The target was a bacterial protein containing a DUF3795 domain, and the sequence used may represent a single domain of it. Its binding site was a largely helical surface on which hydrophobic and charged side chains lay close together. The binder was a nanobody, numbered here sequentially along its chain rather than by an antibody convention. All structures and effects on binding were estimates from structure prediction, and none was measured.

Target sequence: MKEMISFCGLTCHKCPIYLVTREKDSKKQRQIRAEIAQKINEIYKEKMKAEDITDCDGCKAEGARLFSGCKKCEIRKCAKGKAIENCAYCNEYPCGKLEKFFATDTEAKARLDVIRSRLI

Starting nanobody sequence: QVQLVESGGGLVQPGGSLRLSCAASGIDLRYVTVGWYRQAPGKQRELVARSGRRGATEYADSVKGRFTISRDNDKSTVYLQMNSLKPEDTAVYYCNIVFLTMSNLGPLESWGQGTQVTVSS

In the starting model, the nanobody's CDR3 supplied most of the hydrophobic contact. Its Leu100 rested against target Lys39, Ile40, Ile43 and Tyr44, and hydrogen-bonded to Tyr44 through the backbone. CDR1 and CDR2 added salt bridges, from Arg30 to target Glu74, from Arg53 and Arg54 to target Glu46, and from Glu58 to target Lys45. Each variant was built on and compared with the best design at that point, termed the template.

The first variant, with leucine in place of Asn104 in CDR3, was flagged for a large loss of predicted affinity. The asparagine had only grazed target Pro16 and Lys39, and the leucine variant could not be placed on the target with confidence. Such light contacts did not explain the loss. Asparagine can hydrogen-bond to nearby backbone and adopt turn conformations that leucine disfavors, so it may have helped to shape the loop.

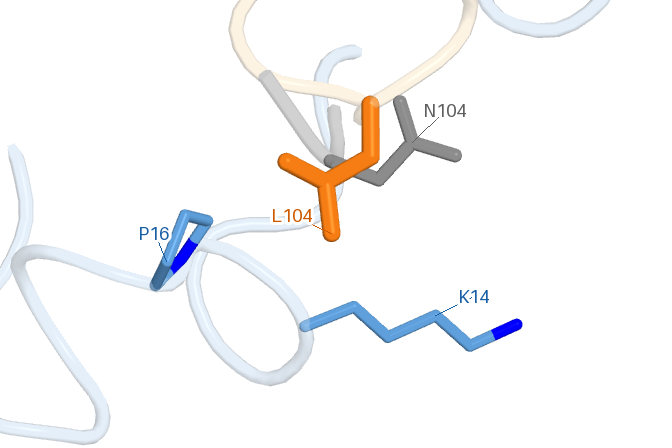
Leucine in place of Asn104 near target Lys14 and Pro16, with the old side chain in gray, the new one in orange and target residues in blue. Dashes in these pictures mark polar contacts in a single prediction; the text counts only contacts that most of the models share.

Arginine in place of Met102, aspartate in place of Asn104 and phenylalanine in place of Leu105 together gave a steep decline from the template in computed affinity. In the template, Met102 lay against target Leu10, and Leu105 against target Pro16 and Ile36. The variant had no reliable binding pose. Bringing charges close to these nonpolar contacts may have been costly, but the three CDR3 mutations could not be assessed separately.

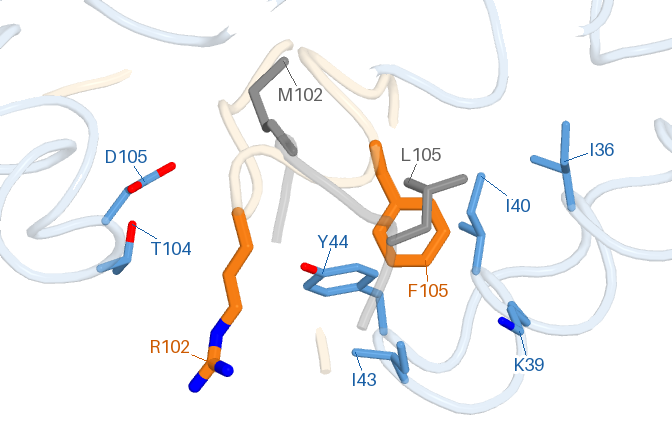
Phenylalanine in place of Leu105 and arginine in place of Met102, shown with target residues including Ile36, Ile40, Tyr44 and Asp105.

With threonine in place of Tyr31, arginine in place of Phe99 and arginine in place of Met102, much of the predicted affinity was lost. Tyr31 in CDR1 had merely brushed target Tyr44 and Glu74, whereas Phe99 in CDR3 had packed against target Tyr44 and Thr104. No convincing complex emerged. Two hydrophobic CDR3 residues had become cationic, and the cost of shielding those charges from water was a plausible, though unisolated, cause.

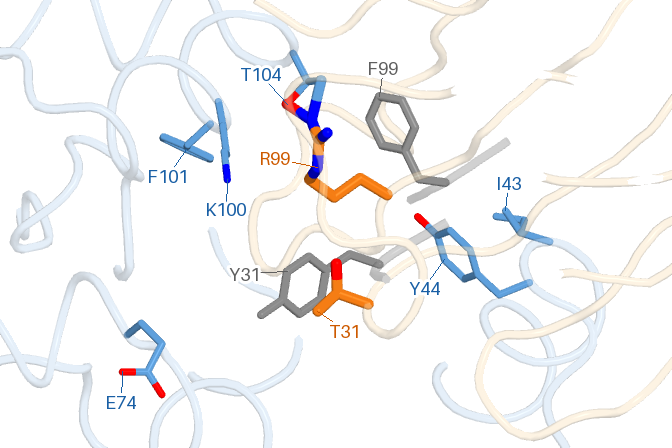
Arginine in place of Phe99 and threonine in place of Tyr31, shown with target residues including Tyr44, Glu74, Phe101 and Thr104.

Valine in place of Asn104 drew a flag for a large drop in modelled affinity. The faint contacts with target Pro16 and Lys39 again gave way to an uncertain pose. Two aliphatic residues of different size had now fared alike, which suggested that the polar amide or the backbone preferences of asparagine mattered more than its bulk.

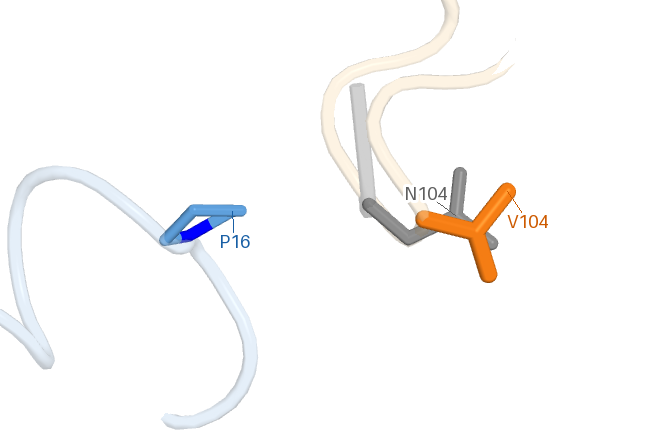
Valine in place of Asn104 beside target Pro16.

A variant with glutamate in place of Val32, leucine in place of Arg50 and tyrosine in place of Leu100 fell far below the template in predicted affinity. Val32 had made only marginal contact with target Tyr44. Arg50 had lain against target Lys45, so its replacement removed a pairing of like charges, yet no dependable pose resulted. The larger tyrosine may have fitted poorly where Leu100 had nestled among target residues 39 to 44, although either accompanying mutation could also have been responsible.

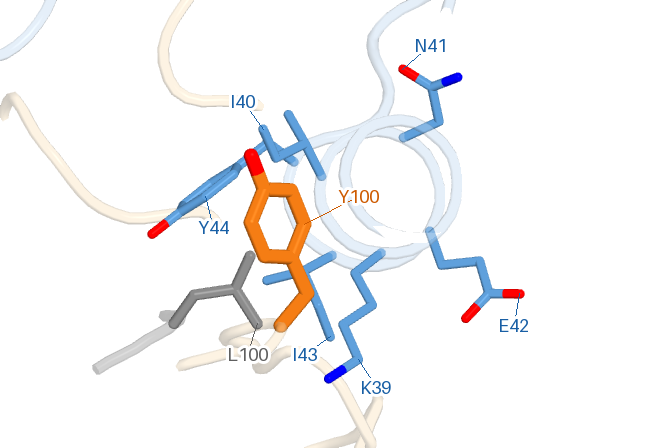
Tyrosine in place of Leu100, overlaid on the earlier design's pose, with target residues Lys39 through Tyr44.

As a result of glutamine in place of Asp28, leucine in place of Ser103 and glutamine in place of Pro107, expected affinity fell sharply. Asp28 had rested on target Lys100, a partner of opposite charge. Ser103 had skimmed target Leu10, Lys14, Cys15, Pro16 and Asp105, and Pro107 had lightly met target Ile43. The variant's position was unresolved. Crowding at position 103, a looser loop without the proline and removal of the acidic group were all possible contributors.

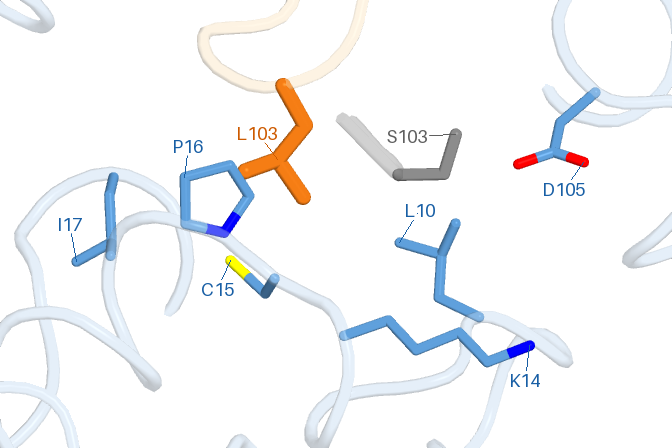
Leucine in place of Ser103, overlaid on the earlier design's pose, with target residues including Leu10, Pro16 and Asp105.

Phenylalanine in place of Val98 was flagged for a severe loss of computed affinity. The valine, in CDR3, had packed against target Ile43, but the variant yielded no trustworthy complex. Because both side chains were hydrophobic, shape was the likelier explanation: a broad, rigid ring may not have fitted beside the target helix.

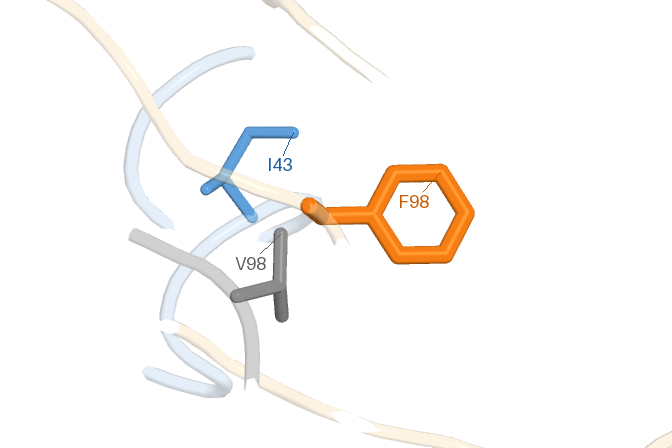
Phenylalanine in place of Val98 beside target Ile43.

Glutamine in place of Tyr31 with serine in place of Leu105 marked a large decline in predicted affinity, and the pose became indeterminate. Tyr31 had been peripheral, whereas Leu105 had covered target Pro16 and Ile36. A small polar serine would probably have left that hydrophobic patch exposed, although its effect was not separated from that of the glutamine.

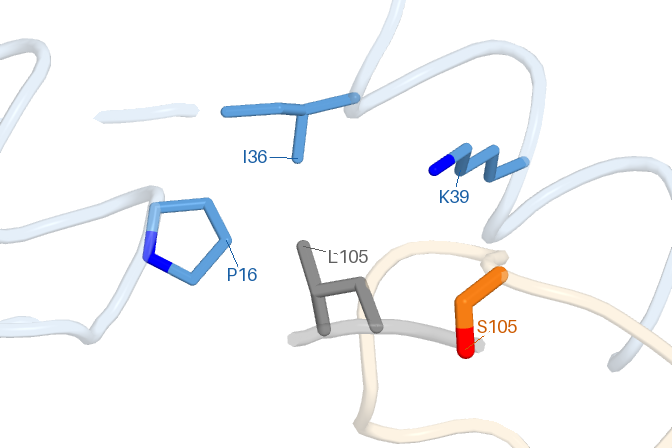
Serine in place of Leu105, overlaid on the earlier design's pose, with target Pro16, Ile36 and Lys39.

With glycine in place of Tyr31 and arginine in place of Phe99, modelled affinity dropped greatly. The packing of Phe99 against target Tyr44 and Thr104 was not replaced by any well-defined interface. Both variants containing Arg99 had thus fared poorly, consistent with a charge being unwelcome there, but both had also altered the nanobody's Tyr31.

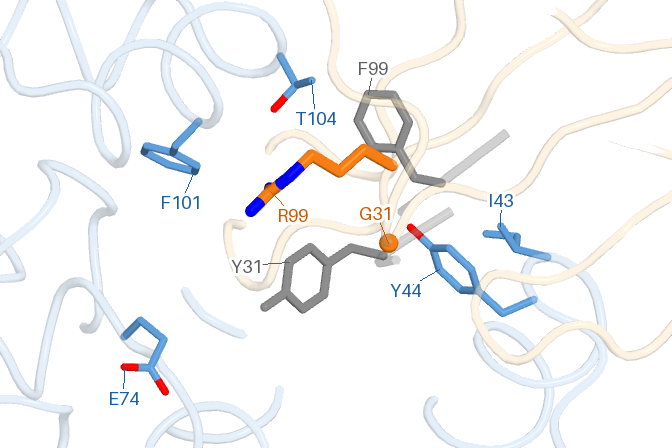
Arginine in place of Phe99 and glycine in place of Tyr31, shown with target residues including Ile43, Tyr44, Glu74 and Thr104.

Arginine in place of Val98 with tryptophan in place of Leu108 was flagged for a gain in predicted affinity. Arg98 preserved the packing against target Ile43, perhaps because its flexible aliphatic stem could adapt where a phenylalanine ring could not. Trp108 settled against target Thr104, which the leucine had scarcely reached. The larger surface of the indole offered a reasonable explanation, though neither mutation was tested alone. This variant became the template.

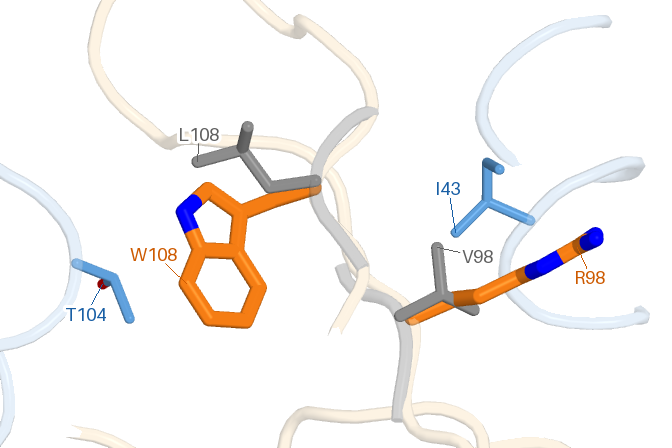
Arginine in place of Val98 and tryptophan in place of Leu108, shown with target Ile43 and Thr104.

Tryptophan in place of Leu105 produced no clear departure from the template in computed affinity. The indole kept the contacts with target Pro16 and Ile36 and extended to Ile17 and Ile40, while the residue formed a backbone hydrogen bond with target Lys39. The nanobody's Ser103 also gained hydrogen bonds to target Asp105, and its Ile27 met target Thr104. However, Arg98 and Trp108 lost their packing on the target, which may have offset these additions. The mutation was not retained.

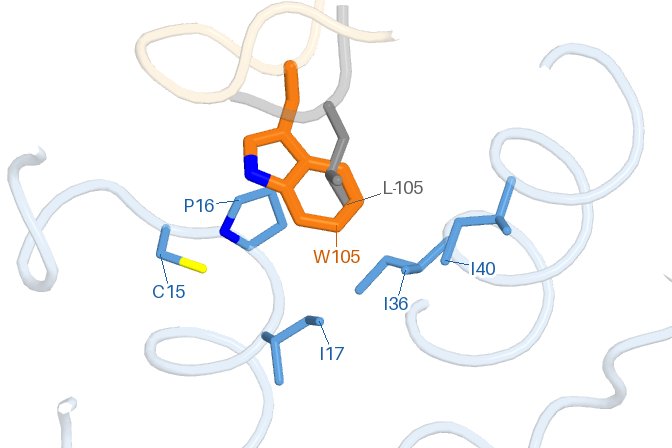
Tryptophan in place of Leu105 among target Cys15, Pro16, Ile17, Ile36 and Ile40.

With leucine in place of Arg54 in CDR2, predicted affinity was neither appreciably gained nor lost. The leucine still lay against target Glu46 but could not form the salt bridge. That ion pair apparently contributed little, possibly because the neighboring Arg53 could engage the same glutamate. The template kept Arg54.

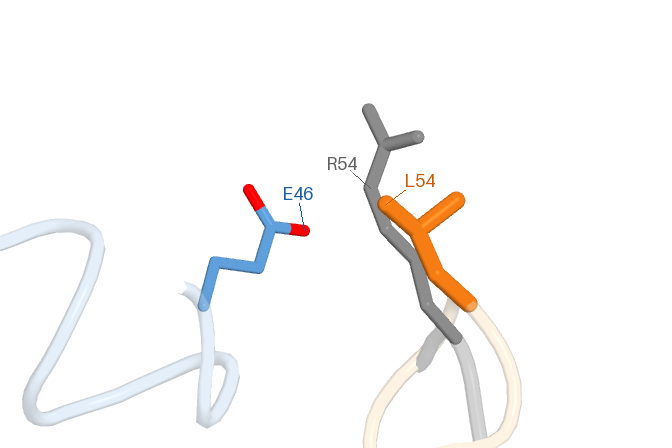
Leucine in place of Arg54 beside target Glu46.

Tyrosine in place of Arg30 with phenylalanine in place of Tyr31 was flagged for a loss of expected affinity. In this template, both original CDR1 residues only just reached target Glu74. Tyr30 made no persistent target contact, Phe31 merely grazed target Tyr44, and Trp108 lost its packing on target Thr104. Removing a positive charge and a hydroxyl near the glutamate may have loosened this edge of the interface. The pair was discarded.

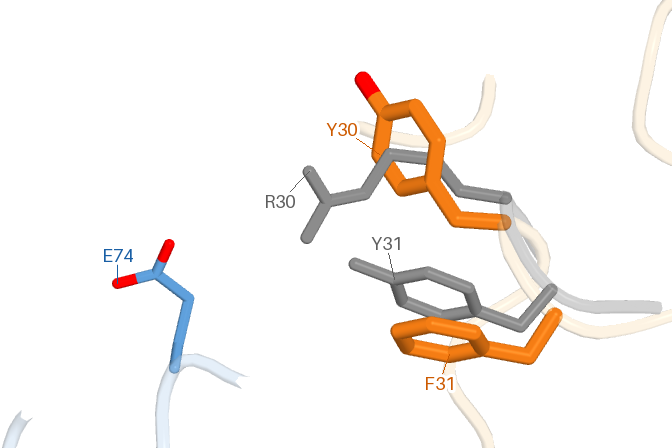
Tyrosine in place of Arg30 and phenylalanine in place of Tyr31 near target Glu74.

Alanine in place of Phe99, phenylalanine in place of Met102 and glutamate in place of Gly106 gave a large improvement over the template in predicted affinity. Ala99 still packed against target Tyr44 but no longer against Thr104. Phe102 retained the methionine's contacts with target Leu10 and Phe101, and added packing and a backbone hydrogen bond with target Asp105. Glu106 lightly approached the oppositely charged target Lys39, where the glycine had made no stable contact. Elsewhere, Ser103 hydrogen-bonded to target Asp105, and Arg53 packed against target Glu46. Exchanging bulk between positions 99 and 102 may have seated CDR3 more snugly, but the credit belonged to the set. All three mutations were carried forward.

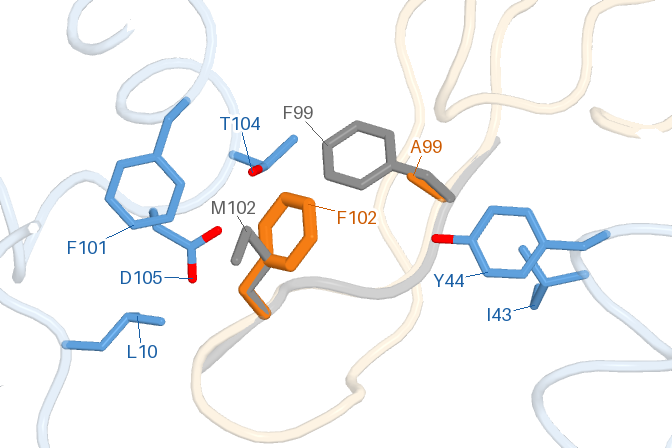
Phenylalanine in place of Met102 and alanine in place of Phe99, shown with target residues including Leu10, Tyr44, Phe101 and Asp105.

As a result of threonine in place of Tyr31, computed affinity was essentially unchanged. The threonine remained in slight contact with target Tyr44 but not Glu74, and Arg30 lost the salt bridge it made to that glutamate in this template. Neither the aromatic ring nor the ion pair therefore seemed essential in this background. The template kept Tyr31.

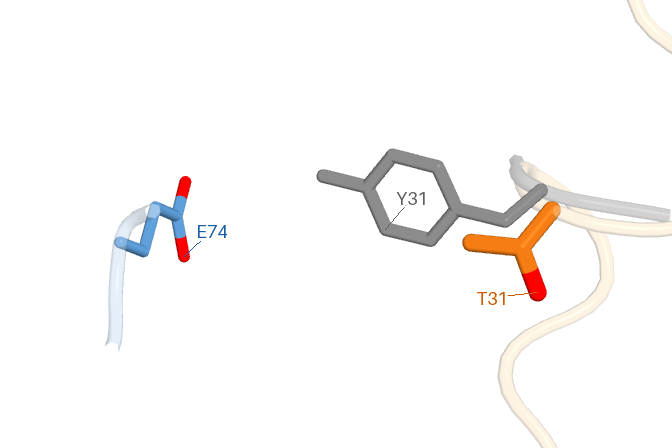
Threonine in place of Tyr31 near target Glu74.

Tryptophan in place of Leu105, introduced into the current template, was flagged for a gain in modelled affinity. The indole again added target Ile17 and Ile40 to Pro16 and Ile36, and the backbone hydrogen bond with target Lys39 persisted. The nanobody's Thr101 gained a hydrogen bond to the backbone of target Thr104 and packed against Asp105, while Phe102 reached target Tyr44. Packing was lost between Arg53 and target Glu46, Arg98 and target Ile43, and Leu100 and target Ile40. Unlike before, Trp108 stayed on target Thr104. The remodelled CDR3 presumably accommodated the large ring better, showing how one mutation could depend on its neighbors. It was retained.

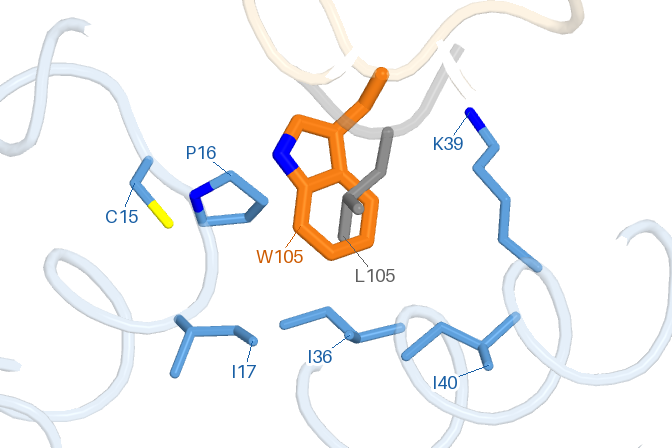
Tryptophan in place of Leu105 among target Cys15, Pro16, Ile17, Ile36, Lys39 and Ile40.

This variant was the best overall, with a confidently modelled interface and far better predicted binding than the starting design. It differed from the start only in CDR3, at Arg98, Ala99, Phe102, Trp105, Glu106 and Trp108.

Final nanobody sequence: QVQLVESGGGLVQPGGSLRLSCAASGIDLRYVTVGWYRQAPGKQRELVARSGRRGATEYADSVKGRFTISRDNDKSTVYLQMNSLKPEDTAVYYCNIRALTFSNWEPWESWGQGTQVTVSS

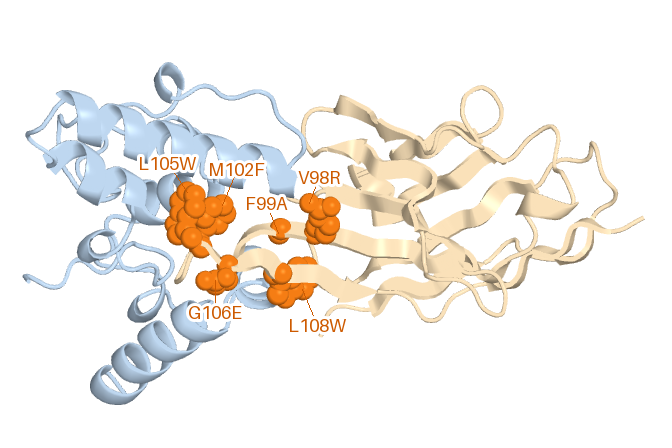
The final complex, with the target in pale blue, the nanobody in pale orange and side chains that differ from the start as orange spheres.

Overall, the predictions favored a CDR3 that covered the target's hydrophobic surface and anchored itself with hydrogen bonds. The nanobody's Leu100 lay on target Ile43 and Tyr44, and tryptophan at position 105 suited the patch of target Pro16, Ile17, Ile36 and Ile40 once the surrounding loop had changed. A small residue at 99, an aromatic at 102 and glutamate at 106 were favored as a group, as were arginine at 98 and tryptophan at 108. The small polar Thr101 and Ser103 engaged target Thr104, Asp105 and Arg111. Charged CDR1 and CDR2 residues complemented target Lys45, Glu46 and Glu74, although the salt bridges from Arg30 and Arg54 each appeared dispensable. The predictions most clearly disfavored aliphatic replacements for the nanobody's Asn104 and phenylalanine at 98. On the weaker evidence of combined mutations, they also argued against arginine at 99 or 102, tyrosine at 100, leucine at 103, serine at 105, and replacing Arg30 and Tyr31 together with tyrosine and phenylalanine.